Student: A phenylalanine lies on a strand of my target, a DUF4286 domain-containing protein from a Bacteroidota bacterium, facing my minibinder.

Target sequence: MIIYNTTINVNDDIVDDFINWIKQKYIPKIIDTRLFIEVNLFEVLVEEEMGGITFSLQHSIRSIDDYNEFNEKYFQKFDKMFYDKFTNNYVTFSSILQKVEL

Starting binder: MTKYKVLGTRQSPGGRNDYRATAAVVKANFEIAGFDVEVFKDKDDVKEAVDEYAKDVDPDKVGNVVVAEQDDIIYVFVVNKDGSVEPFIYDLN

The predicted pose of the binder on its target:
Amino acid sequence: MIIYNTTINVNDDIVDDFINWIKQKYIPKIIDTRLFIEVNLFEVLVEEEMGGITFSLQHSIRSIDDYNEFNEKYFQKFDKMFYDKFTNNYVTFSSILQKVEL
Amino acid sequence: MTKYKVLGTRQSPGGRNDYRATAAVVKANFEIAGFDVEVFKDKDDVKEAVDEYAKDVDPDKVGNVVVAEQDDIIYVFVVNKDGSVEPFIYDLN
Repeated sequence: MIIYNTTINVNDDIVDDFINWIKQKYIPKIIDTRLFIEVNLFEVLVEEEMGGITFSLQHSIRSIDDYNEFNEKYFQKFDKMFYDKFTNNYVTFSSILQKVEL
Repeated sequence: MTKYKVLGTRQSPGGRNDYRATAAVVKANFEIAGFDVEVFKDKDDVKEAVDEYAKDVDPDKVGNVVVAEQDDIIYVFVVNKDGSVEPFIYDLN
């Protein structure tokens, strides 16, 4: 199982718009790709003062092959959706994680 | 405790060009995944830290991440639990 973990810091004045957009626009569209098991949004409680509000958008993916298809076919579309909606109001970083079985 | 191996990272263009927000977002990303994160001001301080973490892997931890930002470049080094080191380098411009 793969976790595509996106951390997003957004400016205070767009937080409500960001949450609504994630719920109403982003999640429905990314689920429609059929490449994701689930997508969840979490608020991240950070120790440092960095301004804004920090979120984690966690995408559960069945396999690395499905992530590679997302990366080839869909990533640029979704990246553009964020940029077009929230230009200059967010900073983001993503990690791609493989769950290690114990 | 669930354990993870980092396969990759990526950065999307966008928001504020604020060094603390960029390094803090990277730190938050890996801390959520259970990594211990150390941030440096100078990329030259990174090598010794990476070498020490790779040599002395803590079996009770997910791994270590070393971050440095210098000259509008962010340097991210992931030391996985197996001792493997994955470098990721990003131009912030």

Tutor: That is target F93. The binder's first strand pairs with target S94 through V100, its first helix covers F93, and the connecting loop reaches target Y90. All structures and binding effects here are computed, and none is measured.

Student: The binder's loop residue R16 hydrogen-bonds to target N9, N11 and the Y90 backbone, and touches V91. Is R16->K worth pursuing?

Tutor: Not for binding, which is predicted to stay about the same. Lysine loses N9 but keeps the other partners and adds target N88, so another long, positive side chain seems adequate.

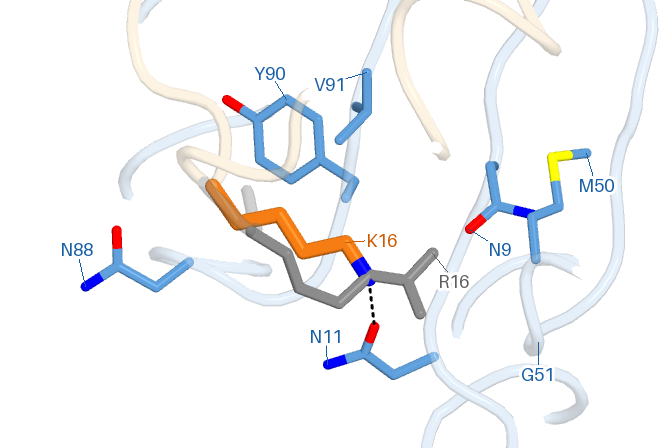
R16->K near target N9, N11 and Y90, with the old side chain gray, the new one orange and target residues blue. Only one of the repeated predictions is pictured each time, with dashes for its possible hydrogen bonds; the text goes by what most predictions agree on, which may be fewer bonds.

Student: R10, on the binder's first strand, hydrogen-bonds to target Y67 and N71 and rests against F75. Should R10->D keep, gain or lose binding?

Tutor: It is expected to keep it. Only the backbone pairing with target S94 survives, so the side-chain contacts seem dispensable here.

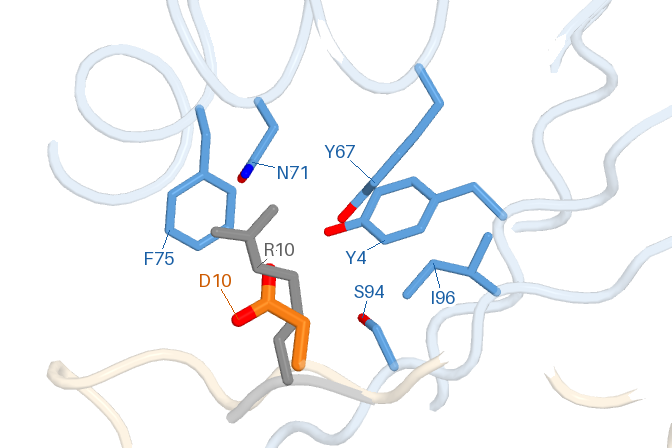
R10->D near target Y67, N71, F75 and S94.

Student: Binder loop residue G15 grazes target N88, Y90 and V91. What does G15->L do to affinity?

Tutor: It leaves predicted affinity about level. Leucine settles against target Y90 and V91, with no evident benefit.

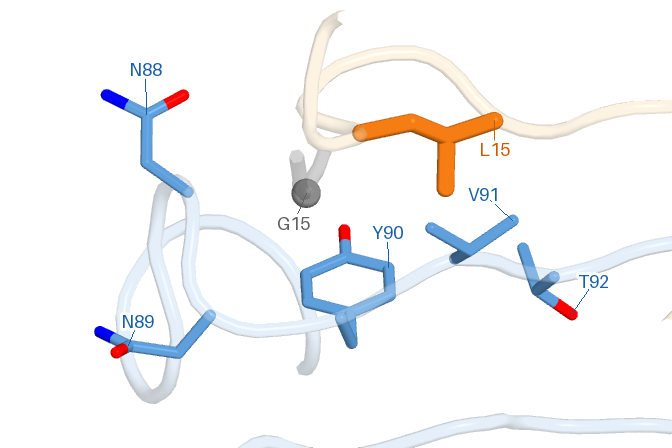
G15->L beside target Y90 and V91.

Student: Is the polar mutation G15->N worthwhile at that same lightly touching glycine?

Tutor: Predicted binding is again little changed. Asparagine contacts target Y90 and bonds with it backbone to backbone. The position appears tolerant.

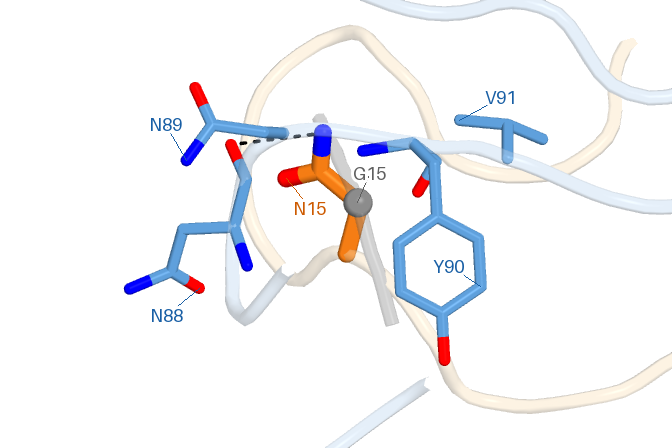
G15->N beside target N88, Y90 and V91.

Student: Binder loop residue S12 hydrogen-bonds to target D79. Would S12->T keep, gain or lose binding?

Tutor: Likely keep it. Threonine retains a hydroxyl and the D79 bond, and a new backbone bond to target T92 makes no clear difference.

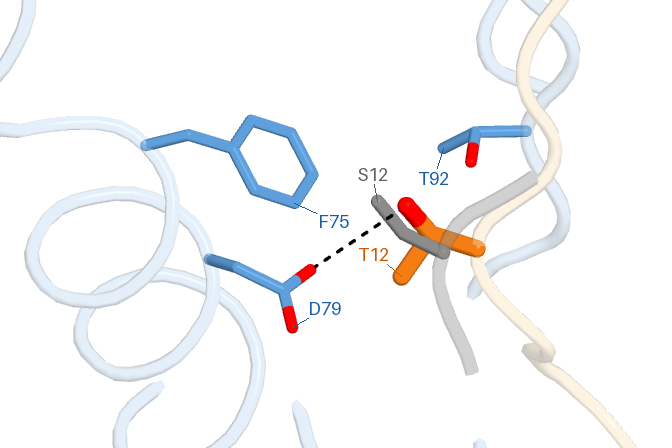
S12->T near target D79 and T92.

Student: G14, in the same loop, only brushes target Y83, N88 and Y90. What does G14->S do to affinity?

Tutor: It raises predicted affinity, and this variant becomes the working design. Serine bonds to the backbones of target N88 and Y90 and nestles against Y90. Replacing flexible glycine with a small polar residue may steady the loop.

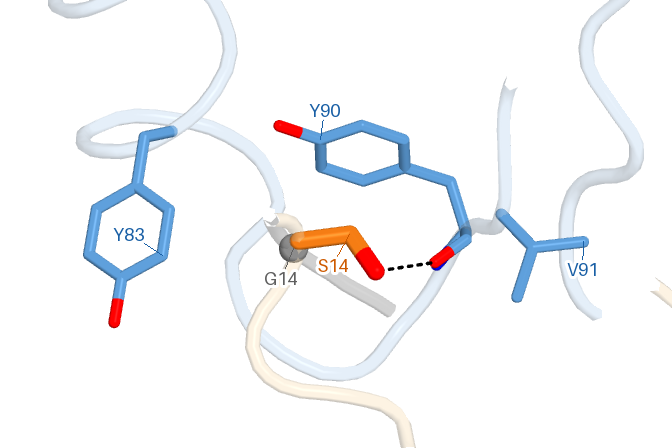
G14->S near target Y83, Y90 and V91.

Student: Binder R10 now bonds to target N71 and S94 and leans on F75. Is R10->Q worth pursuing?

Tutor: No, it is predicted to bind worse than the working design. Glutamine keeps all those contacts, so they don't explain the decline. Aspartate was tolerated, though before S14 was present.

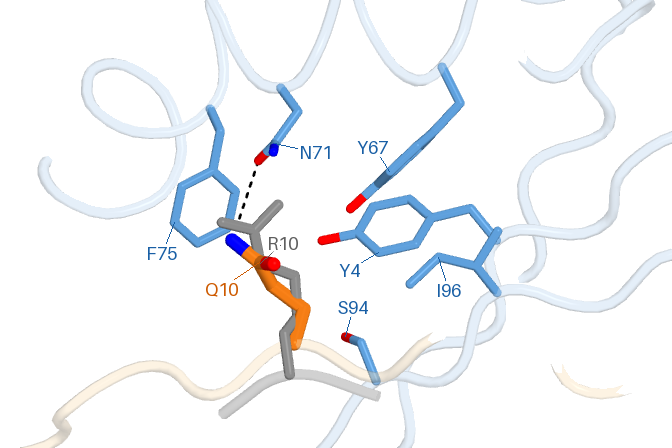
R10->Q near target N71, F75 and S94.

Student: A24, on the binder's first helix, touches target M50. How should binding respond to A24->I?

Tutor: It is likely to fall. Isoleucine adds target V46 and E48, but neighboring binder V25 loses target N9. The extra bulk may shift the helix.

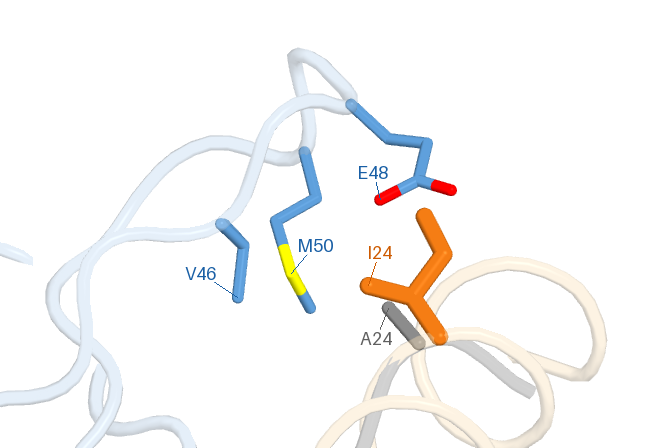
A24->I beside target V46, E48 and M50.

Student: V25 itself sits against target T7, I8, N9, V91 and T92, with a backbone bond to T7. What does V25->Q do to affinity?

Tutor: It sharply reduces predicted affinity. Glutamine retains only N9, and binder R16 loses its bond to that residue. A longer, polar side chain probably fits poorly where compact valine sat.

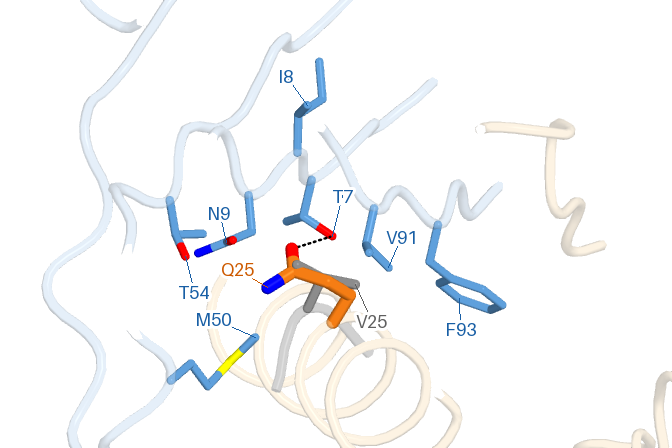
V25->Q among target T7, N9 and V91.

Student: Y4, on the binder's first strand, lies against target I3, L97 and K99. Is Y4->D worth pursuing?

Tutor: No, predicted binding is far worse. Aspartate hardly reaches the target, and binder K3 loses its backbone pairing with target V100. Without the ring's broad surface, this end of the strand may loosen.

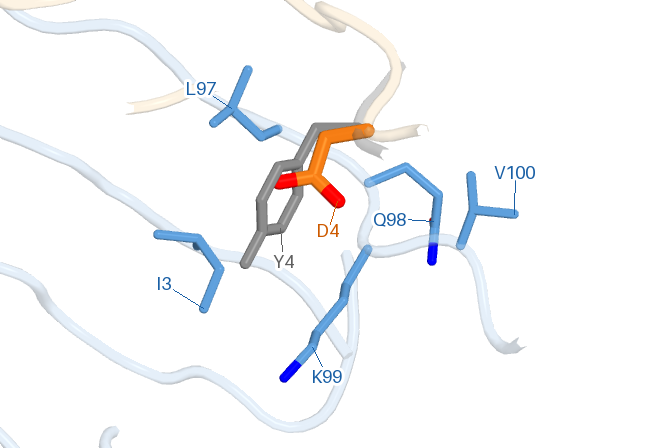
Y4->D near target I3, L97 and K99.

Student: Binder R16 currently bonds to target N9 and N11 and touches N88, Y90 and V91. Would R16->N keep, gain or lose binding?

Tutor: Likely lose some. Asparagine preserves the packing but neither hydrogen bond, presumably because it is too short.

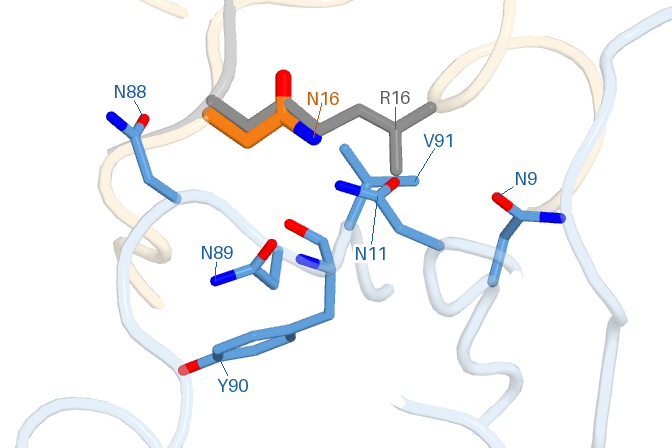
R16->N near target N9, N11 and Y90.

Student: Binder loop residue D18 skims target V91. What does D18->W do to affinity?

Tutor: It reduces it in the model. Tryptophan finds no lasting partner, while binder V25 loses its links to target T7 and N9, suggesting an indirect disturbance.

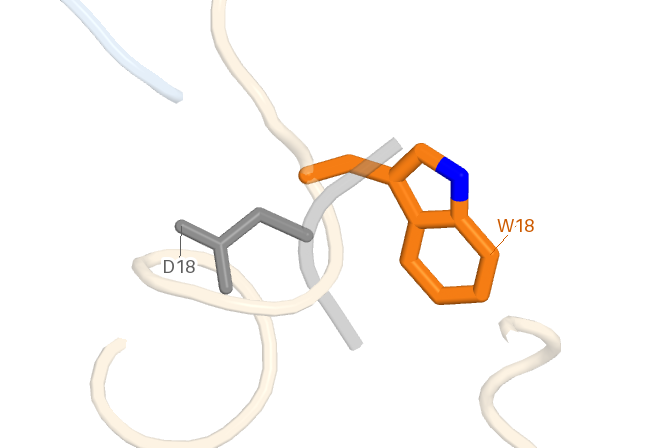
D18->W, with the old binder laid onto the new pose and no target residue close enough to draw.

Student: Is R16->I worthwhile, replacing the arginine that bonds to target N9 and N11?

Tutor: No, it is expected to bind worse. Isoleucine touches target N88 and makes backbone bonds with N89 and Y90, but its side chain cannot hydrogen-bond. Binder S14 also trades its bonds to target N88 and Y90 for one to D79. Among the replacements, only lysine kept N11 and held level, so polar reach probably matters.

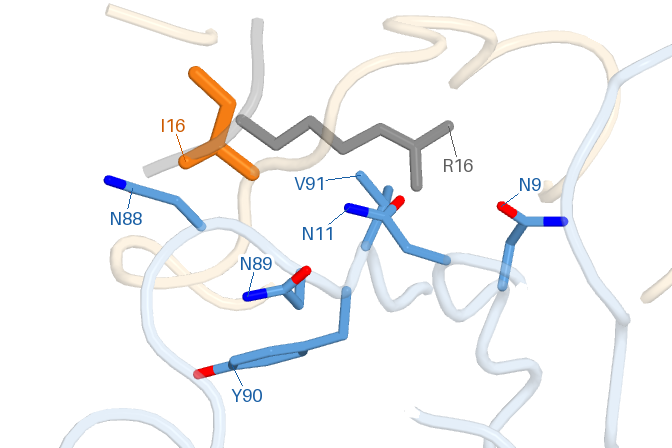
R16->I near target N11, N88, N89 and Y90.

Student: V85, on the binder's fifth strand, has only glancing contact with target F93. Should V85->T keep, gain or lose binding?

Tutor: It is likely to lose binding. Threonine has no persistent target contact, and the interface offers little explanation. Its hydroxyl might suit the binder's own packing less well.

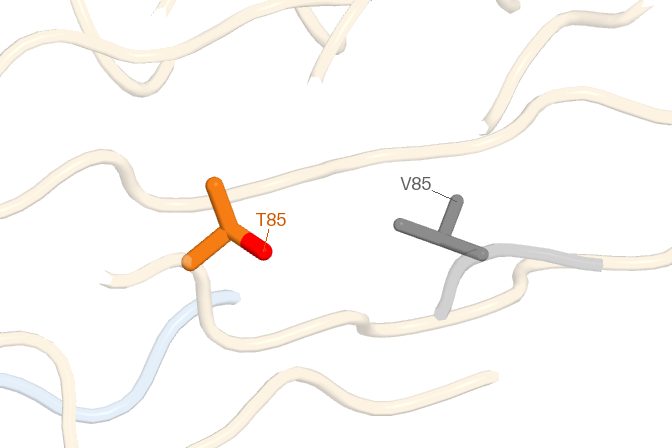
V85->T, with the old binder laid onto the new pose and no target residue within drawing range.

Student: What does Y4->L do to affinity, given that the tyrosine covers target I3, L97 and K99?

Tutor: It lowers predicted affinity. Leucine keeps only K99. Its decline is milder than aspartate's, suggesting that hydrophobicity helps but the larger ring fits best.

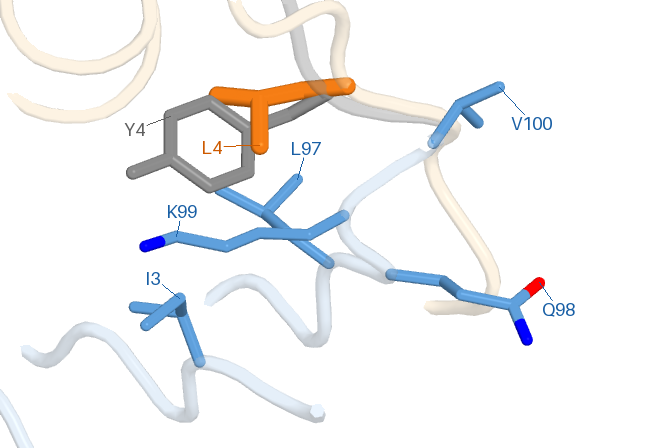
Y4->L near target I3, L97 and K99.

Student: Is V25->A worth pursuing, where the binder's valine spans target T7 through N9, V91 and T92?

Tutor: No, it is predicted to bind far worse. The backbone bond to T7 remains, but the packing disappears. Alanine is probably too small to fill the space.

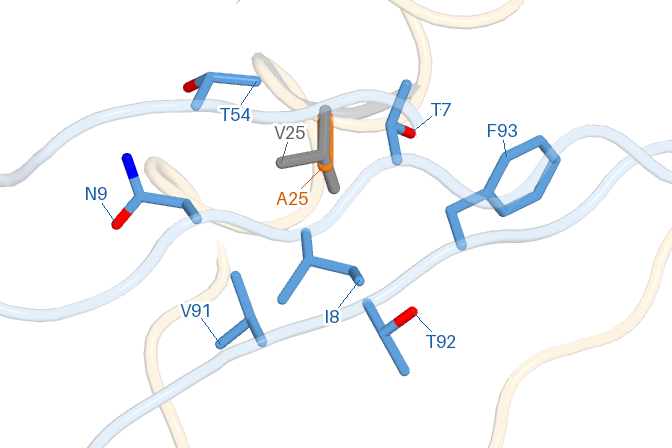
V25->A among target T7, N9, V91 and T92.

Student: A21, in the same helix, lightly touches target N9, M50 and V91. How should binding respond to A21->G?

Tutor: A loss is expected. Glycine only grazes M50, and binder V25 loses its links to target T7 and N9. Glycine often destabilizes helices, which could unseat the valine.

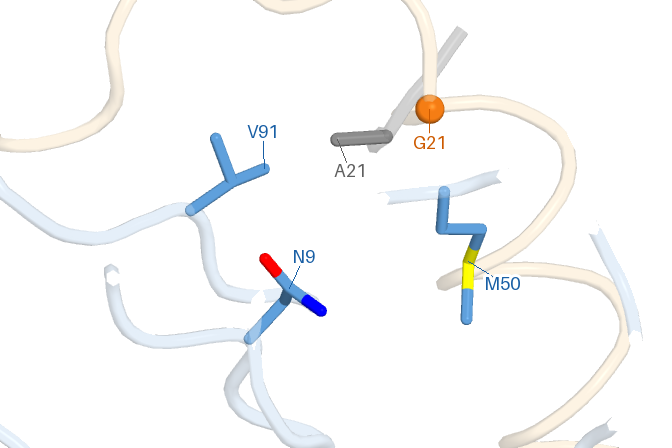
A21->G near target N9, M50 and V91.

Student: K5, on the binder's first strand, pairs through its backbone with target Q98. What does K5->R do to affinity?

Tutor: It raises predicted affinity, so the working design now carries R5 alongside S14. Arginine makes the same pairing, while binder K3 gains contact with target L102 and binder P13 bonds to target Y90. Those changes also appeared in a weaker variant, so the cause is unclear.

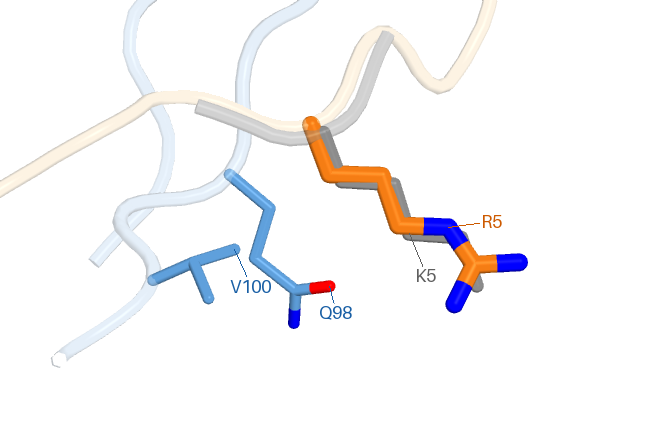
K5->R near target Q98 and V100.

Student: Binder V25 still sits against target T7 through N9, V91 and T92. Is V25->K worthwhile?

Tutor: No, predicted binding drops steeply. Lysine retains only N9, and binder P13 and S14 lose their bonds to target Y90. A long, charged side chain seems ill suited to this snug spot.

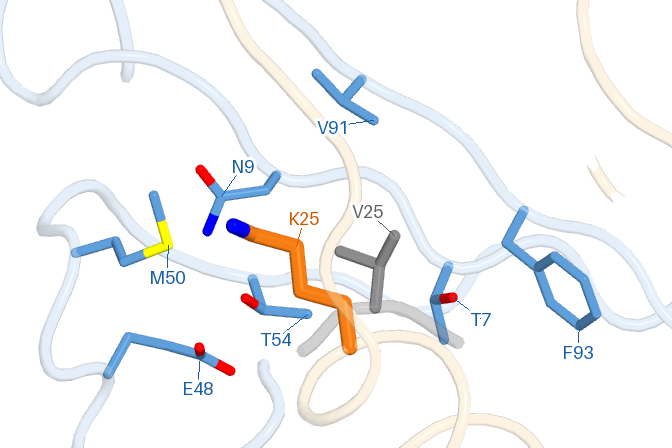
V25->K among target T7, N9 and V91.

Student: Which design comes out best overall?

Tutor: The one carrying G14->S and K5->R, which is predicted to bind far better than the start.

Final binder: MTKYRVLGTRQSPSGRNDYRATAAVVKANFEIAGFDVEVFKDKDDVKEAVDEYAKDVDPDKVGNVVVAEQDDIIYVFVVNKDGSVEPFIYDLN

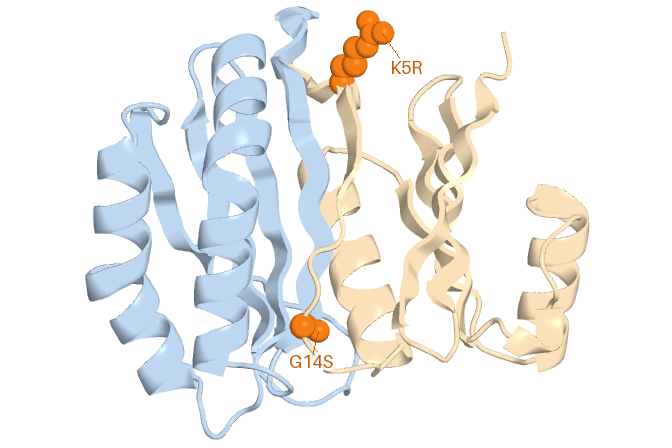
The final complex, with the target pale blue, the binder pale orange and the changed side chains S14 and R5 as orange spheres.

Student: So what does this target want from a binder?

Tutor: The predictions favor a strand paired with target S94 through V100, with an aromatic residue at binder position 4 against target L97 and K99, and arginine over lysine at 5. In the helix, they favor compact, hydrophobic V25 against target T7 and V91, with alanines at 21 and 24. Binder V26, N29 and F30 cover target F93, though no step tested them.

In the loop, they favor serine at 14 beside target Y90 and a long hydrogen-bond donor at 16 reaching target N11. Positions 12 and 15 appear more forgiving, and 10 gives mixed results. The predictions argue most strongly against shrinking V25, making it long and polar, or putting aspartate at 4. They also disfavor tryptophan at 18, glycine at 21, isoleucine at 24 and threonine at 85.